The target is a sulfate transporter from Actinotalea, possibly just one domain of it.

Target sequence: MELQPATGVDPPAVDLDPTPGGAAVGPPPLPPAQPVPVESVPSVDEFAGSVTVTRQDDHVVVLLVGEIDVEMKDELFDALQEAARHGVAVRVDCGAVTFIDSTGISGLAWLANLAAEVPCLVAVPPVMYELLQLTGMDHVFRFAT

Starting binder: SIEGRRQNIKDDSVAAFNELVELYAEAKKEKGSSPAALAEYRKVKQGIIDSYDIIENFFLDDAPAILAPYRASYAEVRAD

In silico complex, binder last:
């Protein structure tokens, strides 16, 4: 039964993308809704995301806000490299992300390659989590709410 | 450590890429049958492109070897 119940793979980190099942590989569990903004709209100049790196006592917080796309690639990769250079745990706060594309996911994958420990993605929006799952990158990270 | 998980990440990423490639042929065939089928085709096509780029950025120097078996399939996807 698809491992079933409800969310047998229902740790909040799995979040029902496909729900009710989450991790089934054989049966193609599809999400009933897939609001992934894959259409690259040309927001070339007015809508900018932001990234902020803040060192805490025993970890670094990378705060992502807004649209994380090619327009902020240099800033994003510089910030992620800075975060990794601290040599401590990295938490990426995703709760204010409104759009993310392959540039953003590629940066996070690159961070996972550089970081001393497995990075933790915090408050990942459902559309971002779906993109992580579709690309097989959801297993690269730890997740927190 | 990330090094101990690297093989699992590789297997998962390649499996995700392959699943999308398997969906592509049917999605392309069905794209003209409804607006929903067209949306599915676009999603699968973009997913393949995204998955390929993410593998390149995570695996860096190892990515060419990982992706070599899939270059022909990827080129067909990019060619429209």
């Amino acid at each position: 039964m698809e491992l079933q119940p409800a969310t047998g793979v229902d740790p909040p980190a799995v979040d029902l993308d496909p729900t009710p099942g989450g991790a089934a590989v054989g049966p193609p569990p599809l999400p009933p809704a897939q609001p992934v903004p894959v259409e690259s709209v040309p927001s070339v100049d007015e809508f900018a995301g932001s990234v902020t790196v803040t060192r805490q006592d025993d970890h670094v917080v990378v705060l992502l806000v807004g649209e994380i796309d090619v327009e902020m690639k240099d800033e994003l990769f510089d910030a992620l490299q800075e975060a990794a250079r601290h040599g401590v745990a990295v938490r990426v706060d995703c709760g204010a992300v409104t759009f993310i594309d392959s540039t953003g996911i590629s940066g996070l994958a690159w961070l996972a390659n550089l970081a001393a420990e497995v990075p933790c993605l915090v408050a990942v929006p459902p559309v971002m989590y779906e993109l992580l799952q579709l690309t097989g990158m959801d297993h690269v990270f730890r997740f927190a709410t | 450590s990330i090094e101990g998980r690297r093989q699992n990440i590789k297997d998962d990423s390649v499996a995700a890429f392959n699943e999308l490639v398997e969906l592509y042929a049917e999605a392309k065939k069905e794209k003209g049958s409804s607006p929903a089928a067209l949306a599915e085709y676009r999603k699968v096509k973009q997913g393949i492109i995204d998955s390929y780029d993410i593998i390149e950025n995570f695996f860096l120097d190892d990515a060419p070897a990982i992706l070599a078996p899939y270059r022909a399939s990827y080129a067909e996807v990019r060619a429209d």

Every structure and every effect on binding described here comes from computation, not from experiment.

The binder's I54, in helix 2, rests against target I105, T135 and M137. Would I54W make the mutant bind any differently from the starting design, our first reference?

Prediction: Yes, more weakly. No reliable bound arrangement emerges, probably because tryptophan is too bulky for this largely nonpolar patch. I54 stays.

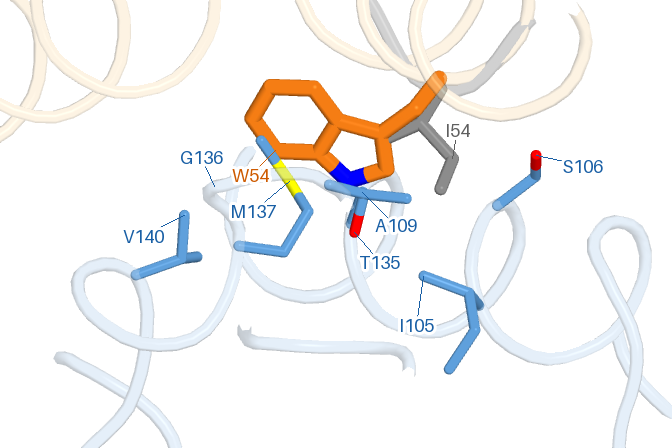
I54W overlaid on the earlier pose near target I105, T135 and M137, with the old side chain gray, the new one orange and target residues blue. Throughout, dashed lines are the polar contacts of just the one model drawn; the discussion ignores those that don't recur across predictions.

In the same helix, E40 makes no lasting contact with the target, while N57 hydrogen-bonds to target S106. Is complex formation favoured or disfavoured by E40K with N57D?

Prediction: Favoured. D57 forms a salt bridge with target K73, while K40 stays out of contact. The binder shifts, and its R5 trades a backbone hydrogen bond at target H139 for bonds at A112 and A115. The new charge pair is a plausible cause, though the substitutions are not separated here. This mutant becomes the reference.

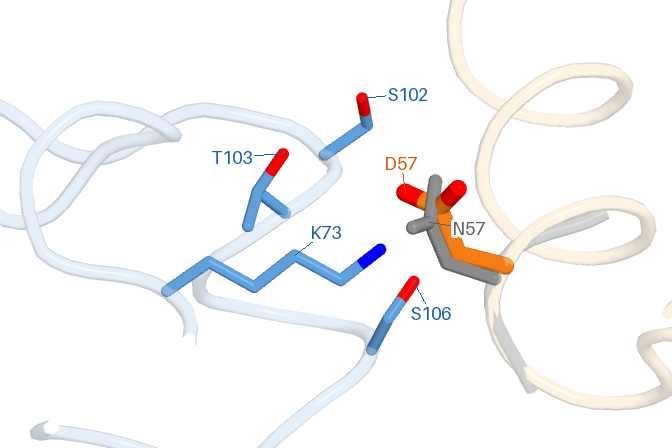
N57D beside target K73 and S106.

The binder's D53, also in helix 2, only grazes target S102 and S106. Is D53F something I'd regret ordering, as far as binding goes?

Prediction: Not really; binding is about unchanged. The ring lies against target S102 and T103, but these small polar residues probably offer it little hydrophobic reward. The reference keeps D53.

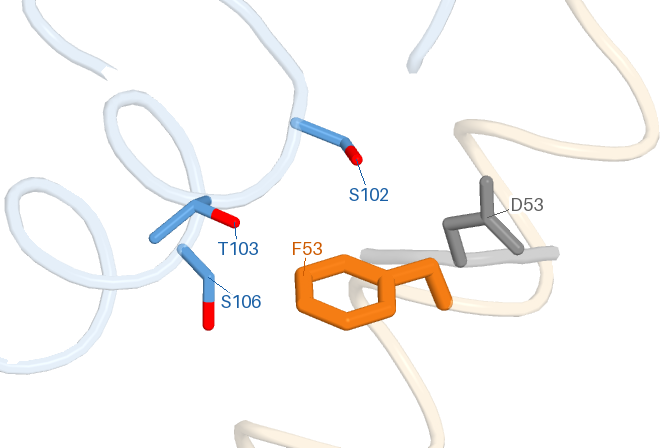
D53F near target S102, T103 and S106.

A16 in binder helix 1 touches target T135, and F58 in helix 2 nestles against target A109, W110 and N113. Is binding enhanced in the A16L, F58Q mutant?

Prediction: No, greatly diminished, and the complex cannot be modelled with confidence. Leucine may crowd a close approach, or glutamine may be a poor substitute for a nonpolar ring. Neither is kept.

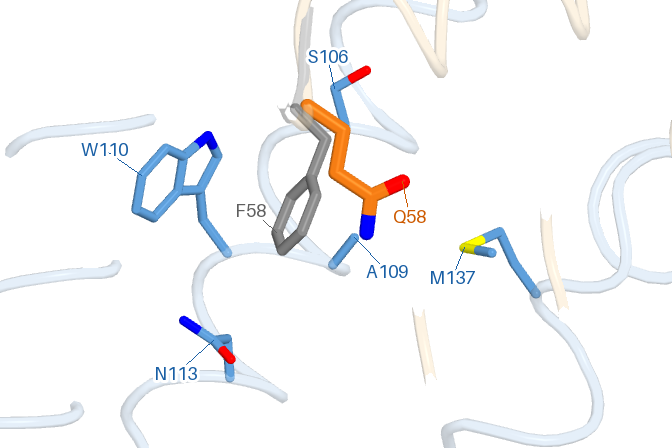
F58Q overlaid on the earlier pose near target A109, W110 and N113.

R6 in binder helix 1 just brushes target N113. Might you tell me whether R6N makes this a weaker binder?

Prediction: Yes, a weaker one. N6 hydrogen-bonds to N113, but the binder's L60 loses contact with target W110. A new hydrogen bond need not be a net gain, since polar groups give up water to form it. R6 remains.

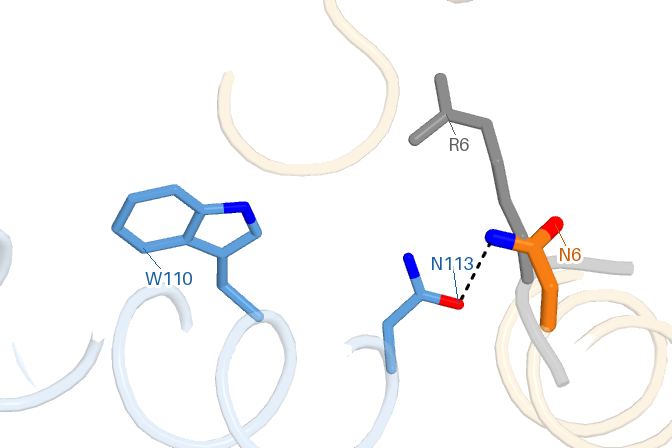
R6N with target W110 and N113.

Back to binder F58 and its site among target A109, W110 and N113. Would F58W alone change binding relative to the reference?

Prediction: Yes, it binds far more weakly, with no dependable placement on the target. Tryptophan is still aromatic, so the site seems sensitive to size and shape. F58 stays.

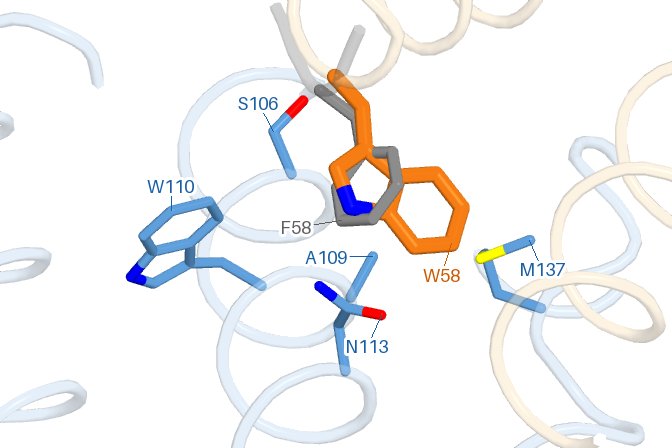
F58W among target A109, W110 and N113.

E26, in binder helix 1, has no persistent partner on the target. Does E26A favour or disfavour the complex?

Prediction: It favours it. A26 has no partner either, so contacts do not explain the gain. Alanine's liking for helices or the removal of a negative charge might contribute. E26A joins the reference.

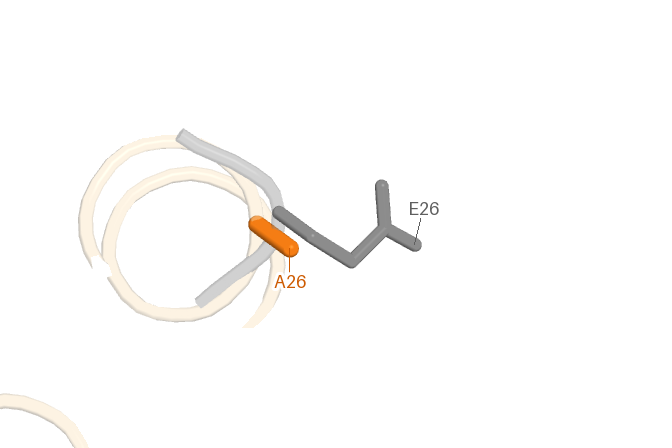
E26A, with no target residue near enough to draw.

S51 in binder helix 2 lightly touches target L134 and T135. Would I regret ordering S51F?

Prediction: Probably; binding gets much worse. The mutant finds no convincing bound position, which suggests the gap beside those residues is too small for a ring. The reference is unchanged.

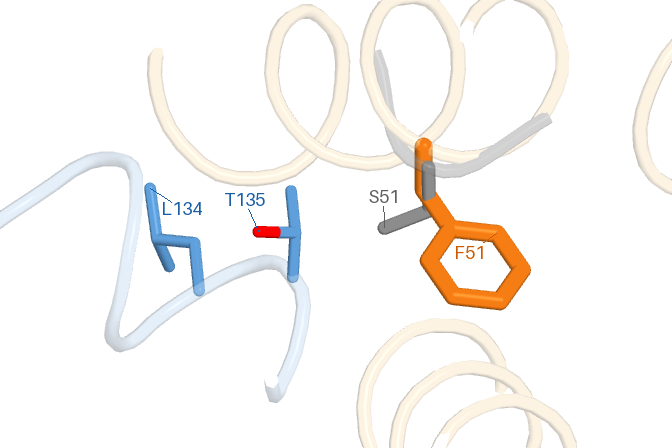
S51F overlaid on the earlier pose by target L134 and T135.

From helix 1, the binder's R5 hydrogen-bonds to the backbone of target A112 and A115. Does R5H enhance binding?

Prediction: No, it sharply diminishes it, leaving no trustworthy model of the complex. Histidine probably lacks the reach and the array of donors that let arginine engage backbone carbonyls. R5 is retained.

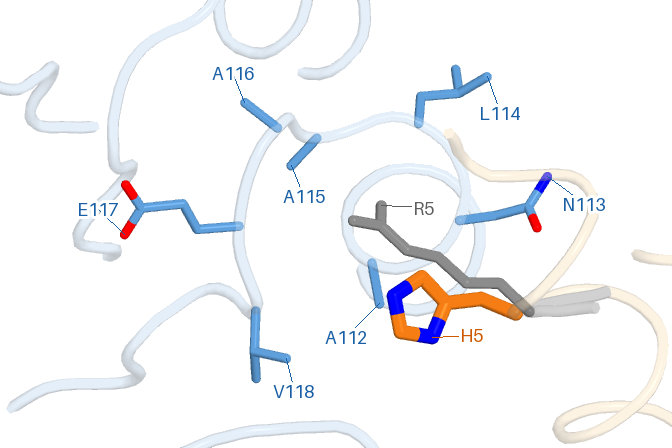
R5H overlaid on the earlier pose near target A112, A115 and V118.

S13, further along binder helix 1, skims target T135 and M137. I wonder, does S13L make the binder weaker?

Prediction: Not weaker; stronger, in fact. L13 settles against M137, plausibly covering nonpolar surface that serine left open. The pose shifts, adding contacts from binder R6 to target N113 and from binder I9 to target A112, while D57 hydrogen-bonds to target S106. This is the new reference.

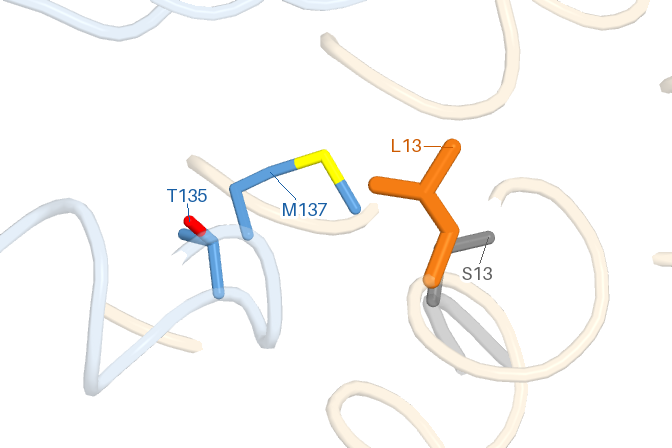
S13L beside target T135 and M137.

The binder's D57 now pairs with target K73 and hydrogen-bonds to S106 and, through backbone, to W110. Would reverting it with D57N make any difference to binding?

Prediction: Yes, it binds much more weakly. The binder shifts, and N57 keeps the W110 bond but loses the salt bridge and the S106 hydrogen bond. Since the two side chains are nearly the same size, the charge is probably what matters. D57 stays.

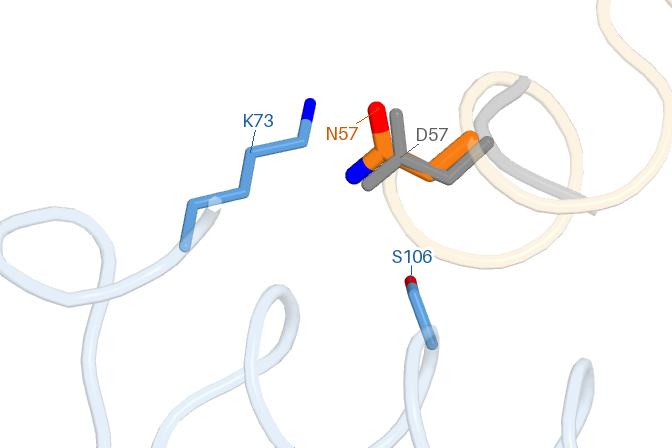
D57N facing target K73 and S106.

Binder D53 still sits at the fringe of target S102 and S106. Is complex formation helped or hindered by D53N?

Prediction: Helped. The pose moves, yet N53 makes the same faint contacts, so they do not account for the result. Charge removal alone is an incomplete explanation, because phenylalanine also removed it without benefit. The reference takes N53.

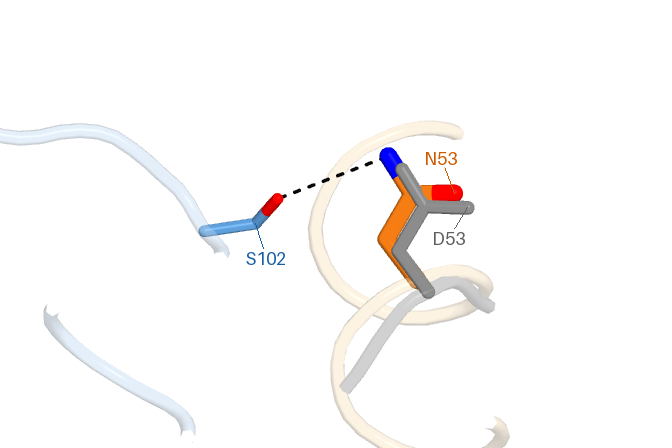
D53N next to target S102.

L60, in a binder loop, leans on target W110. Is L60F an order I'd come to regret?

Prediction: Probably; binding gets worse. F60 still meets W110, and the contacts show no clear cause. Bringing aromatic rings together does not guarantee a better fit. L60 is kept.

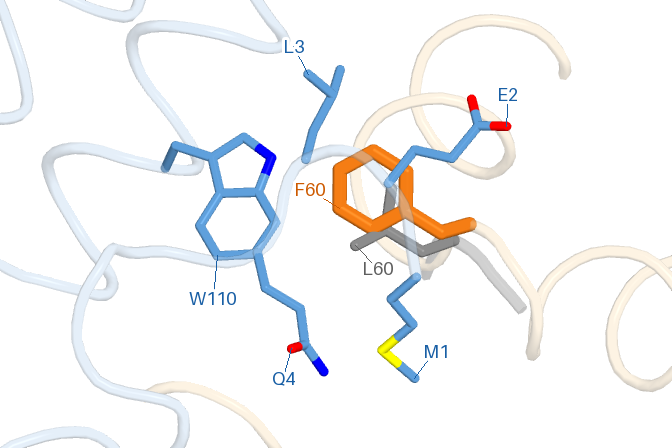
L60F near target W110 and the target's N-terminal residues M1 to Q4.

In binder helix 2, N53 lies loosely by target S102 and S106, and D57 engages K73, S106 and W110. Is binding enhanced by N53K together with D57E?

Prediction: No, diminished. K53 reaches target S102, but binder D50 loses its contact there. E57 keeps the negative charge yet forms neither the K73 salt bridge nor the S106 hydrogen bond. Aspartate's shorter length may matter, though lysine could share the blame. Both are dropped.

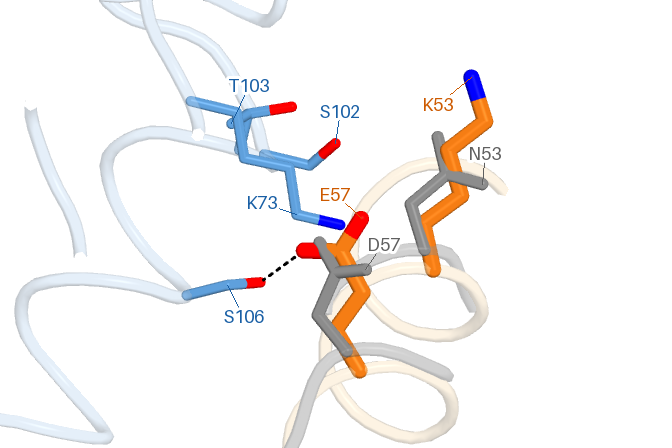
N53K and D57E near target K73, S102 and S106.

In binder helix 1, R6 rests on target N113, and I9 sits among target A112, N113, M137 and V140. Could you tell me whether R6Q with I9L weakens binding?

Prediction: Yes, considerably. Q6 gains a hydrogen bond to N113, as asparagine did, while L9 loses touch with A112. Leucine's different branching may fit less well, but losing arginine could also contribute. The reference stands.

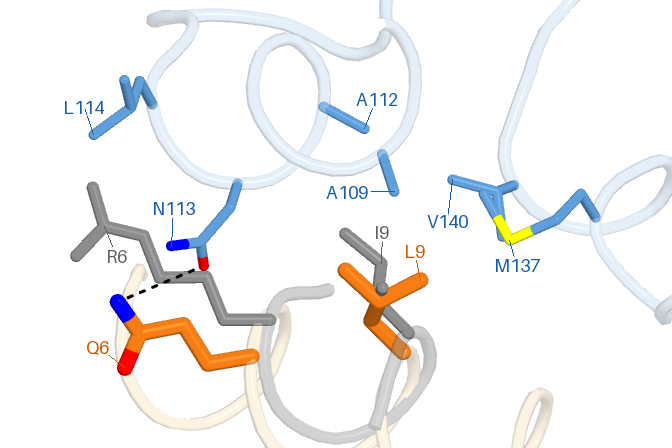
R6Q and I9L with target A112, N113, M137 and V140.

On that same helix, L13 contacts target M137 and A16 contacts target T135. Would L13M plus A16G bind any differently from the reference?

Prediction: Yes, far more weakly. M13 still meets M137, but G16 only grazes target T135 and G136, and in the shifted pose binder I9 loses M137. Glycine may loosen the helix as well as remove a useful methyl group, though its effect is not isolated. Neither substitution is adopted.

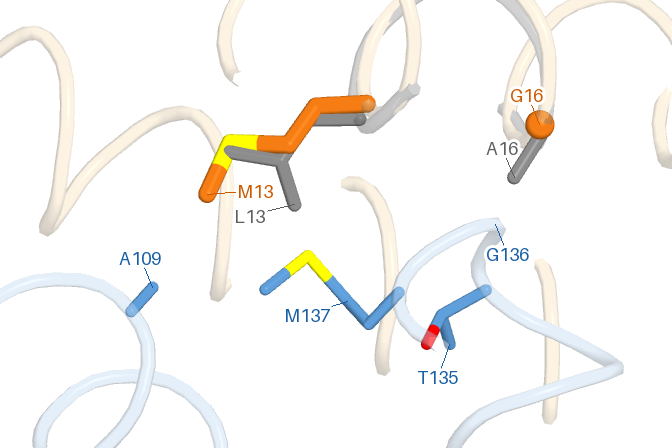
L13M and A16G near target T135, G136 and M137.

Binder R5 bonds to the backbone of target A112 and A115 and touches V118. K43, in binder helix 2, lies against target L134 and forms a salt bridge with E130. Do R5F and K43G together favour or disfavour the complex?

Prediction: They strongly disfavour it, and no credible binding mode remains. Phenylalanine cannot donate arginine's hydrogen bonds and glycine cannot form a salt bridge, so either loss could be responsible. R5 and K43 stay.

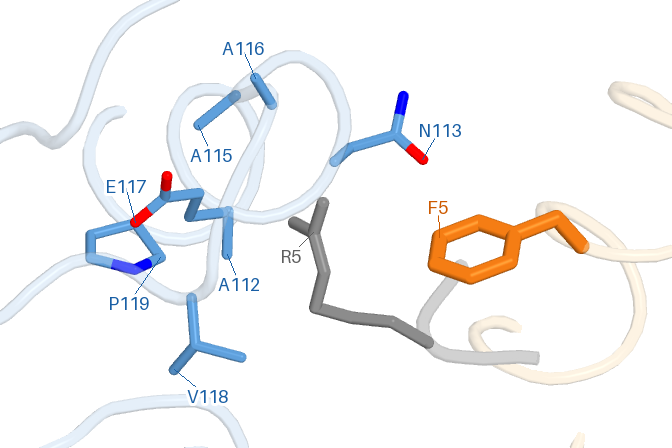
R5F overlaid on the earlier pose near target A112, A115 and V118.

D12 in binder helix 1 hovers by target T135, G136, M137, H139 and V140, while S51 in helix 2 brushes target L134 and T135. Would I regret ordering D12N with S51V?

Prediction: No, binding improves. N12 rests against H139 and V51 against T135. Binder R5 gains a hydrogen bond to the backbone of target A116, although I9 loses its A112 contact. Valine may fill a gap too tight for phenylalanine, but the credit cannot be divided. Both enter the reference.

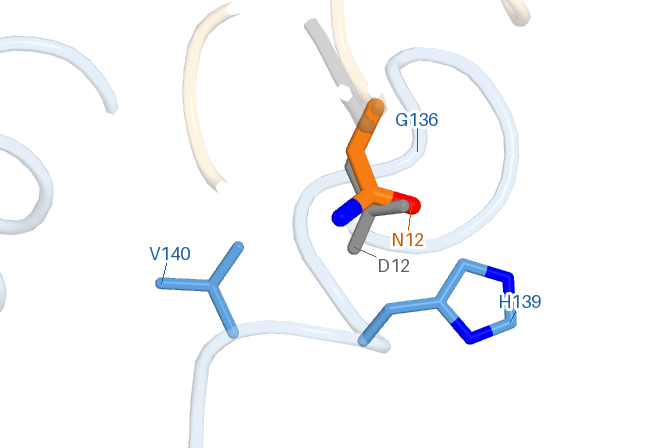
D12N beside target G136, H139 and V140.

The binder's N12 now lies against target H139. Is binding enhanced by N12R?

Prediction: No, it is essentially unaltered. The pose shifts and R12 touches the same histidine without finding a new partner, suggesting some latitude at this position. N12 is kept.

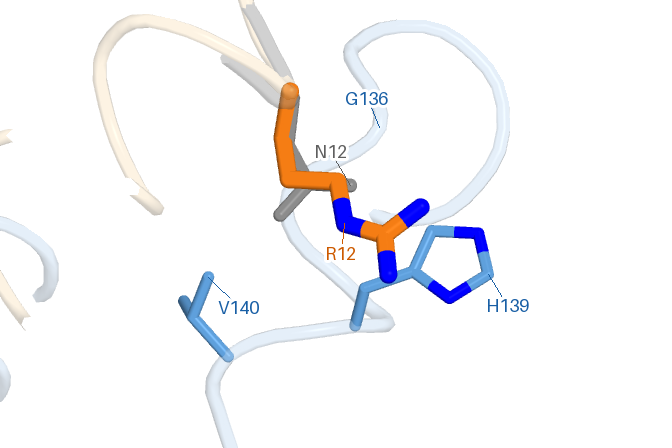
N12R beside target G136, H139 and V140.

The best design overall carries D12N, S13L, E26A, E40K, S51V, D53N and N57D. It is predicted to bind far better than the starting binder, with a confidently modelled interface.

Final binder: SIEGRRQNIKDNLVAAFNELVELYAAAKKEKGSSPAALAKYRKVKQGIIDVYNIIEDFFLDDAPAILAPYRASYAEVRAD

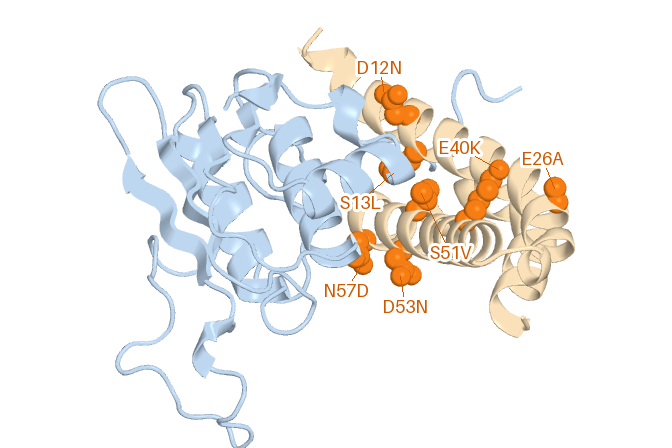
The final complex, with the target pale blue, the binder pale orange and the side chains that differ from the start as orange spheres.

The predictions favour a binder with a closely fitted nonpolar core. On helix 1, I9 and L13 cover target M137, with I9 also reaching V140, and small A16 sits against T135. On helix 2, V51 and I54 meet target T135, I54 also touches I105, and F58 lies among A109, W110 and N113. The binder's L60 adds a contact with W110.

Around this core, the predictions favour specific polar partners: arginine at binder position 5 for the backbone of target A112, A115 and A116, and aspartate at 57 for target K73 and S106. Lysine at 43, opposite target E130, and arginine at 6, by N113, look worth keeping. Asparagine suits 12 and 53, where there is more freedom.

They disfavour extra aromatic bulk at binder positions 51, 54, 58 and 60, replacing R5, and neutralising D57. Mutants that lengthen D57, swap I9 for leucine or resize A16 also fare worse, though each carries a second substitution.